Researcher: The surface this nanobody covers is a patch of strands, loops and helices on a TNT domain-containing protein from Streptomycetaceae.

The target sequence is MAETVAGRAARTLRSGQLVDLFGSGRGNFLAPAGTPYAKRAIPPSNLEAHDAAYPVSYHLHRVITPFTVEAGPIRPWFGQPGLGLQYMTSTRIPDLVASKLLQTLN

The starting nanobody is QVQLQESGGGLVQAGGSLRLSCAASGSDVSDLMMGWYRQAPGKQREFVAISDTTRTFYAGSVKGRFTISRDNAKNTVYLQMNSLEPEDTAVYYCNVVSSTSLYWGQGTQVTVSA

Predicted starting complex, target first:
């Protein structure tokens, strides 16, 4: 059964799959690990610390238990091409780690 | 299959410089995200620097002092560390990341004396 990727679509992340993000680590967006920065179309403001307790960094995770995300291409903006694959989670990343759906690797 | 070997660590006085190297073998890594991390005794491993194919990113504590670079012809990534401080003392690890694979080196010790 194939899911269309041409827009936003439900996608199950599989156990062992690697995902990452740049930011505080407390949001609900991930990408396939290693996606080049330019394909992520991240606002420059997201790369500056907003909270000393949660400084902007690189966060790498492994999927422990499969779970569903909304997947789709990232639109061009902020002077960057985008077009990388983005995963939007239903709960925040710290909750996914606490629930043992994700394991932090760095 | 990728194997990573770090080198260039050592003992240096505060204010000094070191250049770390991480040579990859087994496969070409020029299209992959590579990074440097460090772990001091009793602390969690922390991000230092990342290079993807177009950009570099640094932890706030090292920005302006450390520079990551690549030599794709040698399948190698470097970390130039300037203005070293005792707080930079740690084992430094490089890695290579893709959506399916994560490879770590064995690490190289950097010790910065006051």

Numbering is sequential along each chain, not by an antibody scheme. How do the two meet?

Modeller: The binder's Met33 in CDR1, Ile50 in CDR2 and framework Tyr37 and Phe47 gather around target Tyr58. CDR2 also reaches target Phe22, Tyr37 and Leu47, while CDR3 lies along target Leu18, Ala33, Leu60 and Leu105. All structures and outcomes here are computed, and real binding may differ.

Researcher: Taking the best design so far as the template each time, what does Arg55Tyr in CDR2 do?

Modeller: Predicted affinity rises. Both side chains pack on target Tyr37, and binder Asp52 loses its contact with target Pro36. The contacts show no obvious gain, but a ring may suit that aromatic neighbour better than a flexible, charged chain. This mutant becomes the template.

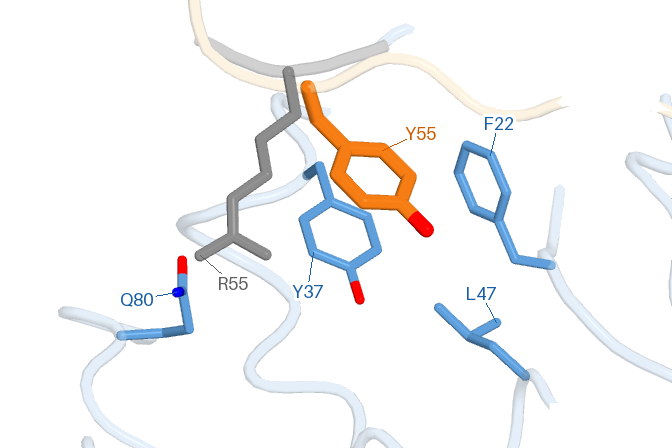
Arg55Tyr is shown near target Phe22, Tyr37 and Leu47, with the old side chain gray, the new one orange and target residues blue. Only one of the repeated predictions is pictured each time, with dashes for its possible hydrogen bonds; the text goes by what most predictions agree on, which may be fewer bonds.

Researcher: What about Leu102Ile in CDR3?

Modeller: Predicted affinity is lower, so leucine stays. Isoleucine still meets target Leu60 and Leu105, but binder Ser99 loses its backbone hydrogen bond to target Leu18. The different shape may shift the loop.

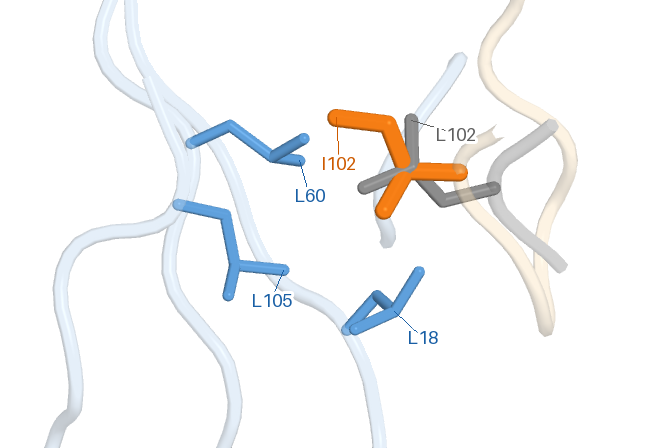
Leu102Ile is shown with target Leu18, Leu60 and Leu105.

Researcher: And Asp52Tyr in CDR2?

Modeller: Predicted affinity falls sharply, and the mutation is dropped. Aspartate hydrogen-bonds to the backbone of target Tyr37, whereas with tyrosine the binder cannot be placed reliably. A large ring probably cannot make that close polar approach.

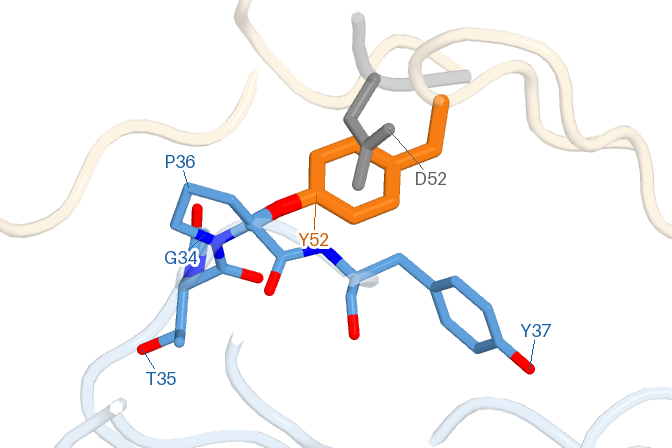
Asp52Tyr is shown with target Gly34, Thr35, Pro36 and Tyr37.

Researcher: How does Met33Phe in CDR1 fare?

Modeller: It gives higher predicted affinity. Phenylalanine keeps methionine's contacts with target Phe22, Gly34 and Tyr58 and also reaches Arg40. The broad ring plausibly fills this partly aromatic site better, although the backbone bond from binder Ser99 to target Leu18 is lost. The template now carries Phe33 and Tyr55.

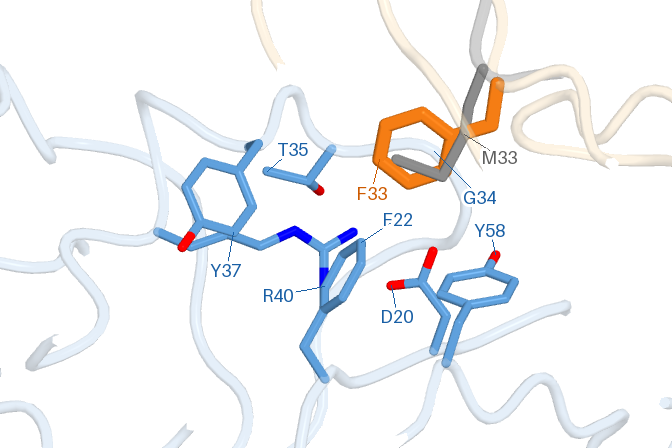
Met33Phe is shown among target Phe22, Gly34, Arg40 and Tyr58.

Researcher: What happens with Asp52Phe?

Modeller: Predicted affinity is far lower, with no dependable binding arrangement. Phenylalanine cannot replace aspartate's hydrogen bond to the target Tyr37 backbone, and its bulk may crowd the site. Asp52 remains.

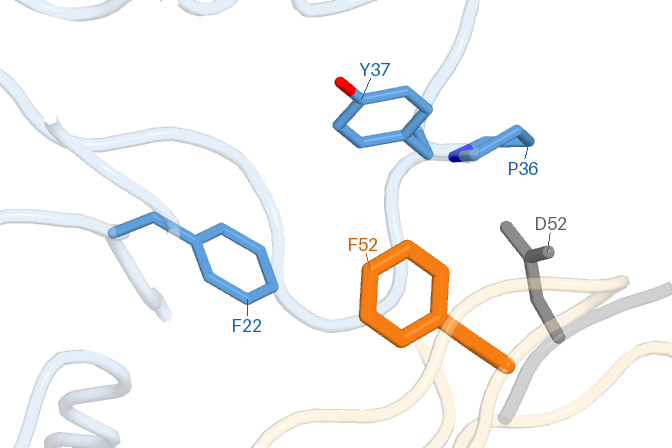
Asp52Phe is shown with target Phe22, Pro36 and Tyr37.

Researcher: And Ser99Ile in CDR3?

Modeller: Predicted affinity falls steeply, and the binder's placement becomes uncertain. The template's serine, which stays, only grazes target Leu18 and Ala33, so contacts don't explain this. A branched, hydrophobic side chain might disturb the loop's shape.

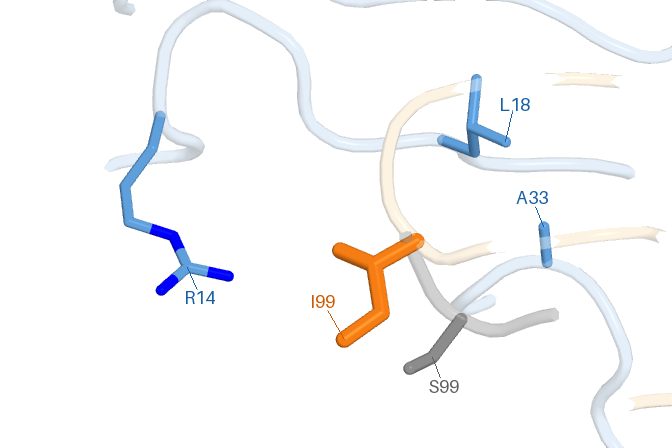
Ser99Ile is shown with target Arg14, Leu18 and Ala33.

Researcher: What does Leu102Met do?

Modeller: Predicted affinity falls, so it is not kept. Methionine reaches the same target Leu60 and Leu105, while binder Phe33 loses touch with target Arg40. With isoleucine also behind, leucine's particular shape seems to matter beyond hydrophobicity.

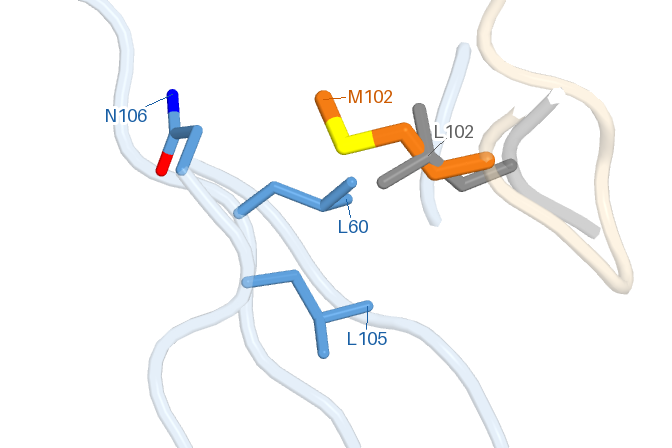
Leu102Met is shown with target Leu60, Leu105 and Asn106.

Researcher: How about Ser98Tyr in CDR3?

Modeller: Predicted affinity is much lower, and no convincing complex emerges. Serine makes only marginal contact with target Leu18 and Ala33, so the cause is unclear, though the loop may not accommodate a rigid ring here. The template is unchanged.

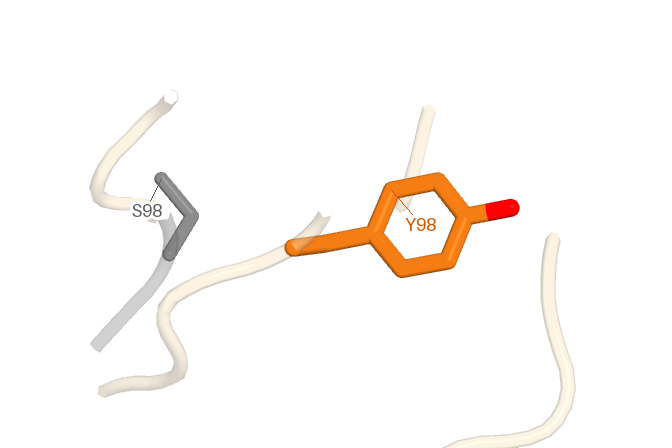
Ser98Tyr is shown with no target residue near enough to draw.

Researcher: And Phe57Leu in CDR2?

Modeller: Predicted affinity rises. Leucine packs on target Phe22, Val56 and Ser57 just as phenylalanine does, and binder Tyr55 gains contact with target Phe22. The smaller side chain may leave its neighbour room to settle. Leu57 joins Phe33 and Tyr55 in the template.

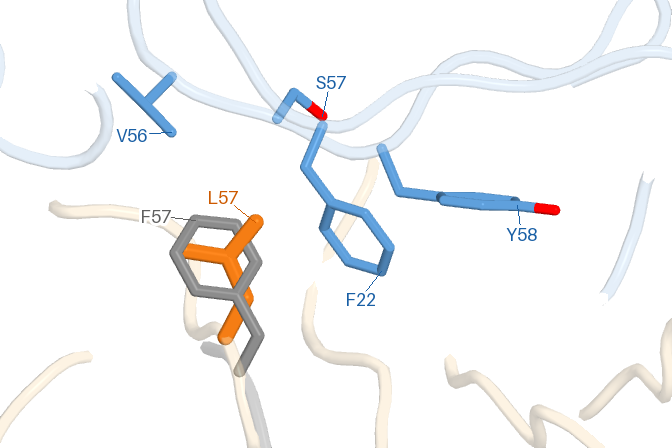
Phe57Leu is shown with target Phe22, Val56, Ser57 and Tyr58.

Researcher: What does the reversion Tyr55Arg do in this template?

Modeller: There is a large fall in predicted affinity. Tyrosine by now spans target Phe22, Tyr37 and Leu47, but arginine keeps only Tyr37. Binder Phe33 loses target Arg40, and binder Leu57 trades target Val56, which binder Phe47 picks up, for Leu47 and Tyr58. The hydrophobic cluster appears to prefer a ring, and Tyr55 stays.

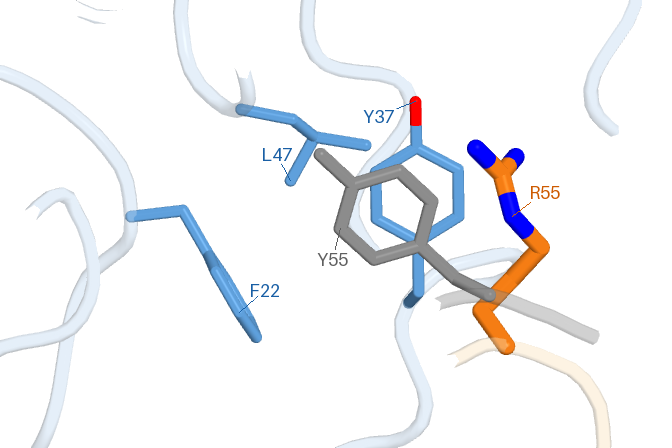
Tyr55Arg is shown with target Phe22, Tyr37 and Leu47.

Researcher: What about Ser99Arg?

Modeller: Predicted affinity is about the same, so serine is retained. Arginine likewise just brushes target Leu18 and Ala33, and binder Phe33 adds a contact with target Tyr37. Since this long side chain is tolerated, size alone cannot explain the isoleucine result.

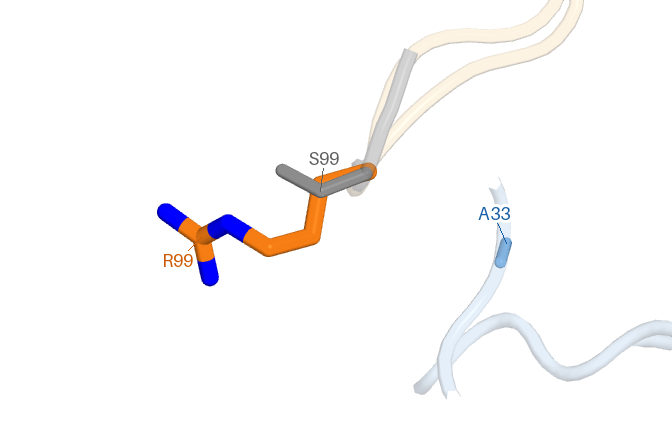
Ser99Arg is shown beside target Ala33.

Researcher: And Val97Ala in CDR3?

Modeller: This mutant has lower predicted affinity. Valine touches target Tyr58 and Leu60, while alanine reaches only Leu60, probably leaving a gap. Binder Phe33 gains target Tyr37 without making up the difference, so valine stays.

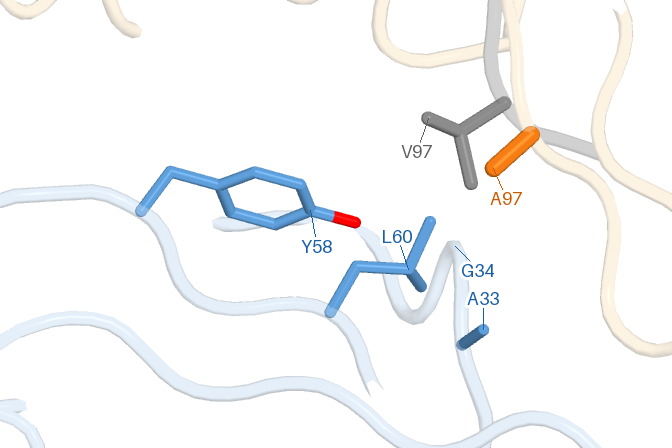
Val97Ala is shown with target Ala33, Gly34, Tyr58 and Leu60.

Researcher: How does Asp52Ser compare?

Modeller: Predicted affinity falls, though less than with the rings. Serine hardly reaches target Tyr37, so the hydrogen bond to its backbone goes, as does the contact between binder Phe33 and target Arg40. Being small and polar is apparently not enough, and aspartate is kept.

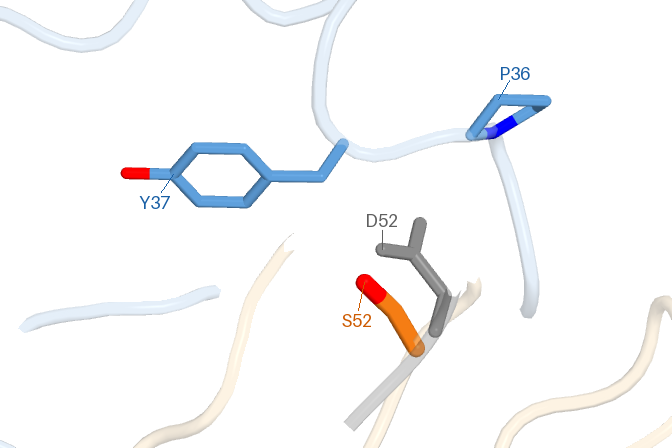
Asp52Ser is shown with target Pro36 and Tyr37.

Researcher: What does Thr100Asn in CDR3 do?

Modeller: Predicted affinity holds roughly steady. Either polar side chain merely skims target Leu18, and binder Phe33 picks up target Tyr37 to no clear benefit. The template keeps threonine.

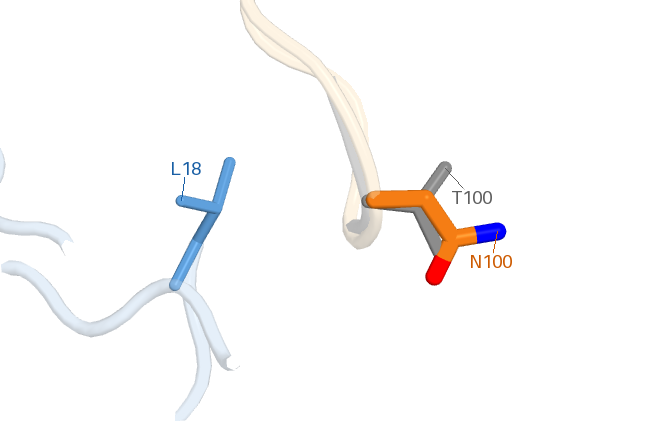
Thr100Asn is shown beside target Leu18.

Researcher: And Ser101Ala, next along the loop?

Modeller: Predicted affinity hardly moves, and the mutation is not adopted. Both residues sit at the fringe of target Leu18, so the hydroxyl seems dispensable. Binder Phe33 again gains target Tyr37.

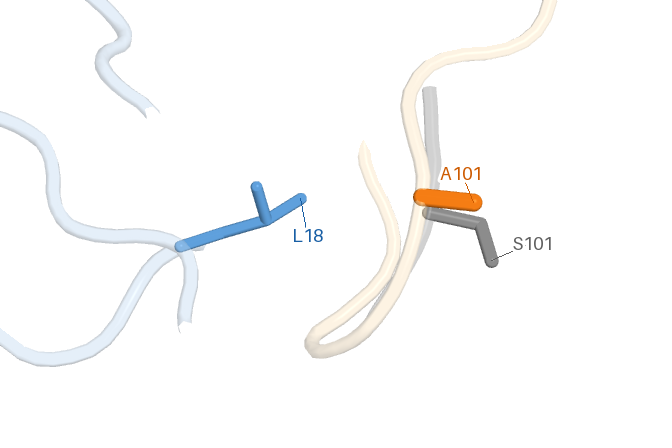
Ser101Ala is shown beside target Leu18.

Researcher: What happens with Ser98Arg?

Modeller: It leaves predicted affinity essentially level, and serine stays. Arginine, like serine, scarcely meets target Leu18 and Ala33, while binder Phe33 exchanges target Arg40 and Tyr58 for Tyr37. A flexible chain may find room where tyrosine's ring cannot.

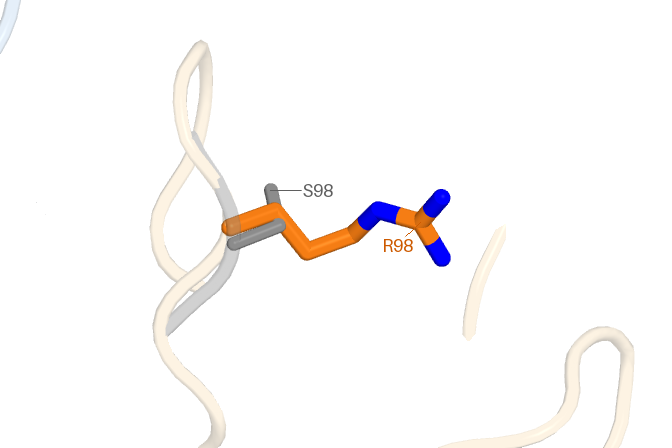
Ser98Arg is shown with no target residue within drawing range.

Researcher: How about Ser101Arg?

Modeller: Predicted affinity is little changed, as is the template. Contact with target Leu18 is faint before and after. Tolerance of both alanine and arginine suggests an exposed position.

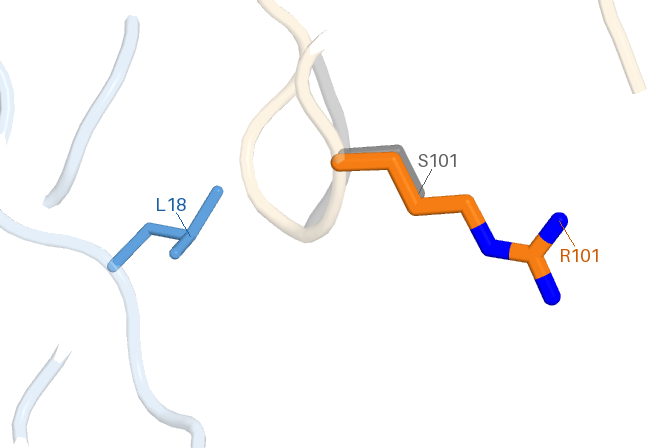
Ser101Arg is shown beside target Leu18.

Researcher: And Phe33Val?

Modeller: Predicted affinity falls a long way. Phenylalanine nestles among target Phe22, Gly34, Thr35, Arg40 and Tyr58, whereas valine yields no trustworthy placement. It is probably too short for a site that methionine reaches into and phenylalanine fills better. Phe33 stays.

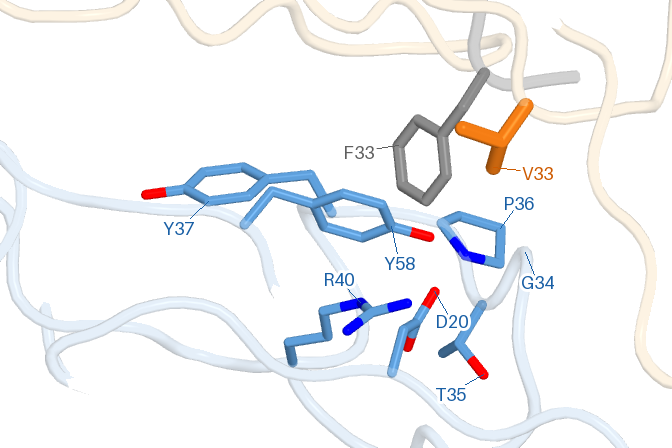
Phe33Val is shown among target Gly34, Thr35, Arg40 and Tyr58.

Researcher: Which design comes out best overall?

Modeller: The template carrying Met33Phe, Arg55Tyr and Phe57Leu. Its predicted affinity is far higher than the starting nanobody's, and its interface is modelled with confidence.

Its sequence is QVQLQESGGGLVQAGGSLRLSCAASGSDVSDLFMGWYRQAPGKQREFVAISDTTYTLYAGSVKGRFTISRDNAKNTVYLQMNSLEPEDTAVYYCNVVSSTSLYWGQGTQVTVSA

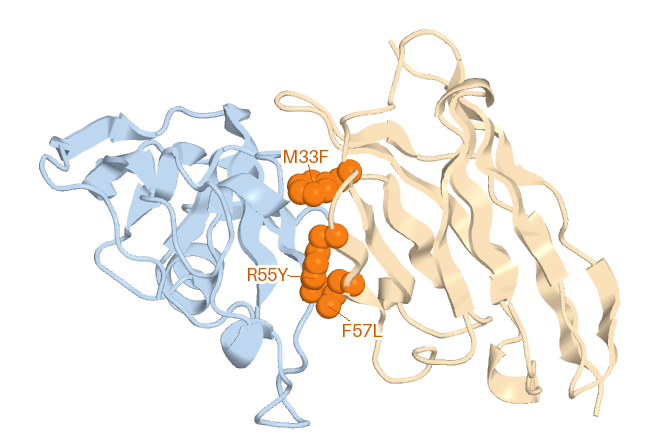
The whole final complex is shown with the target pale blue, the binder pale orange and the side chains that differ from the start as orange spheres.

Researcher: What does this target want from a binder?

Modeller: The predictions favor well-fitted hydrophobic packing around target Phe22 and Tyr58. On the binder, that means a phenylalanine ring at 33, tyrosine at 55 against target Phe22, Tyr37 and Leu47, and a compact leucine at 57. They also favor aspartate at 52 for its hydrogen bond to the target Tyr37 backbone, valine at 97 against target Tyr58 and Leu60, and leucine at 102 against target Leu60 and Leu105. Binder Tyr37 hydrogen-bonds to target Asn106, and binder Phe47 and Ile50 rest on target Ser57 and Tyr58 respectively, but no mutant tests these positions.

The changes to avoid, by these predictions, are shrinking binder positions 33 or 97, putting rings or serine at 52, returning arginine to 55, and using isoleucine or methionine at 102. Binder positions 98 to 101 offer no gain among the mutations tried and tolerate several, but tyrosine at 98 and isoleucine at 99 are strongly disfavored despite how little these positions touch the target.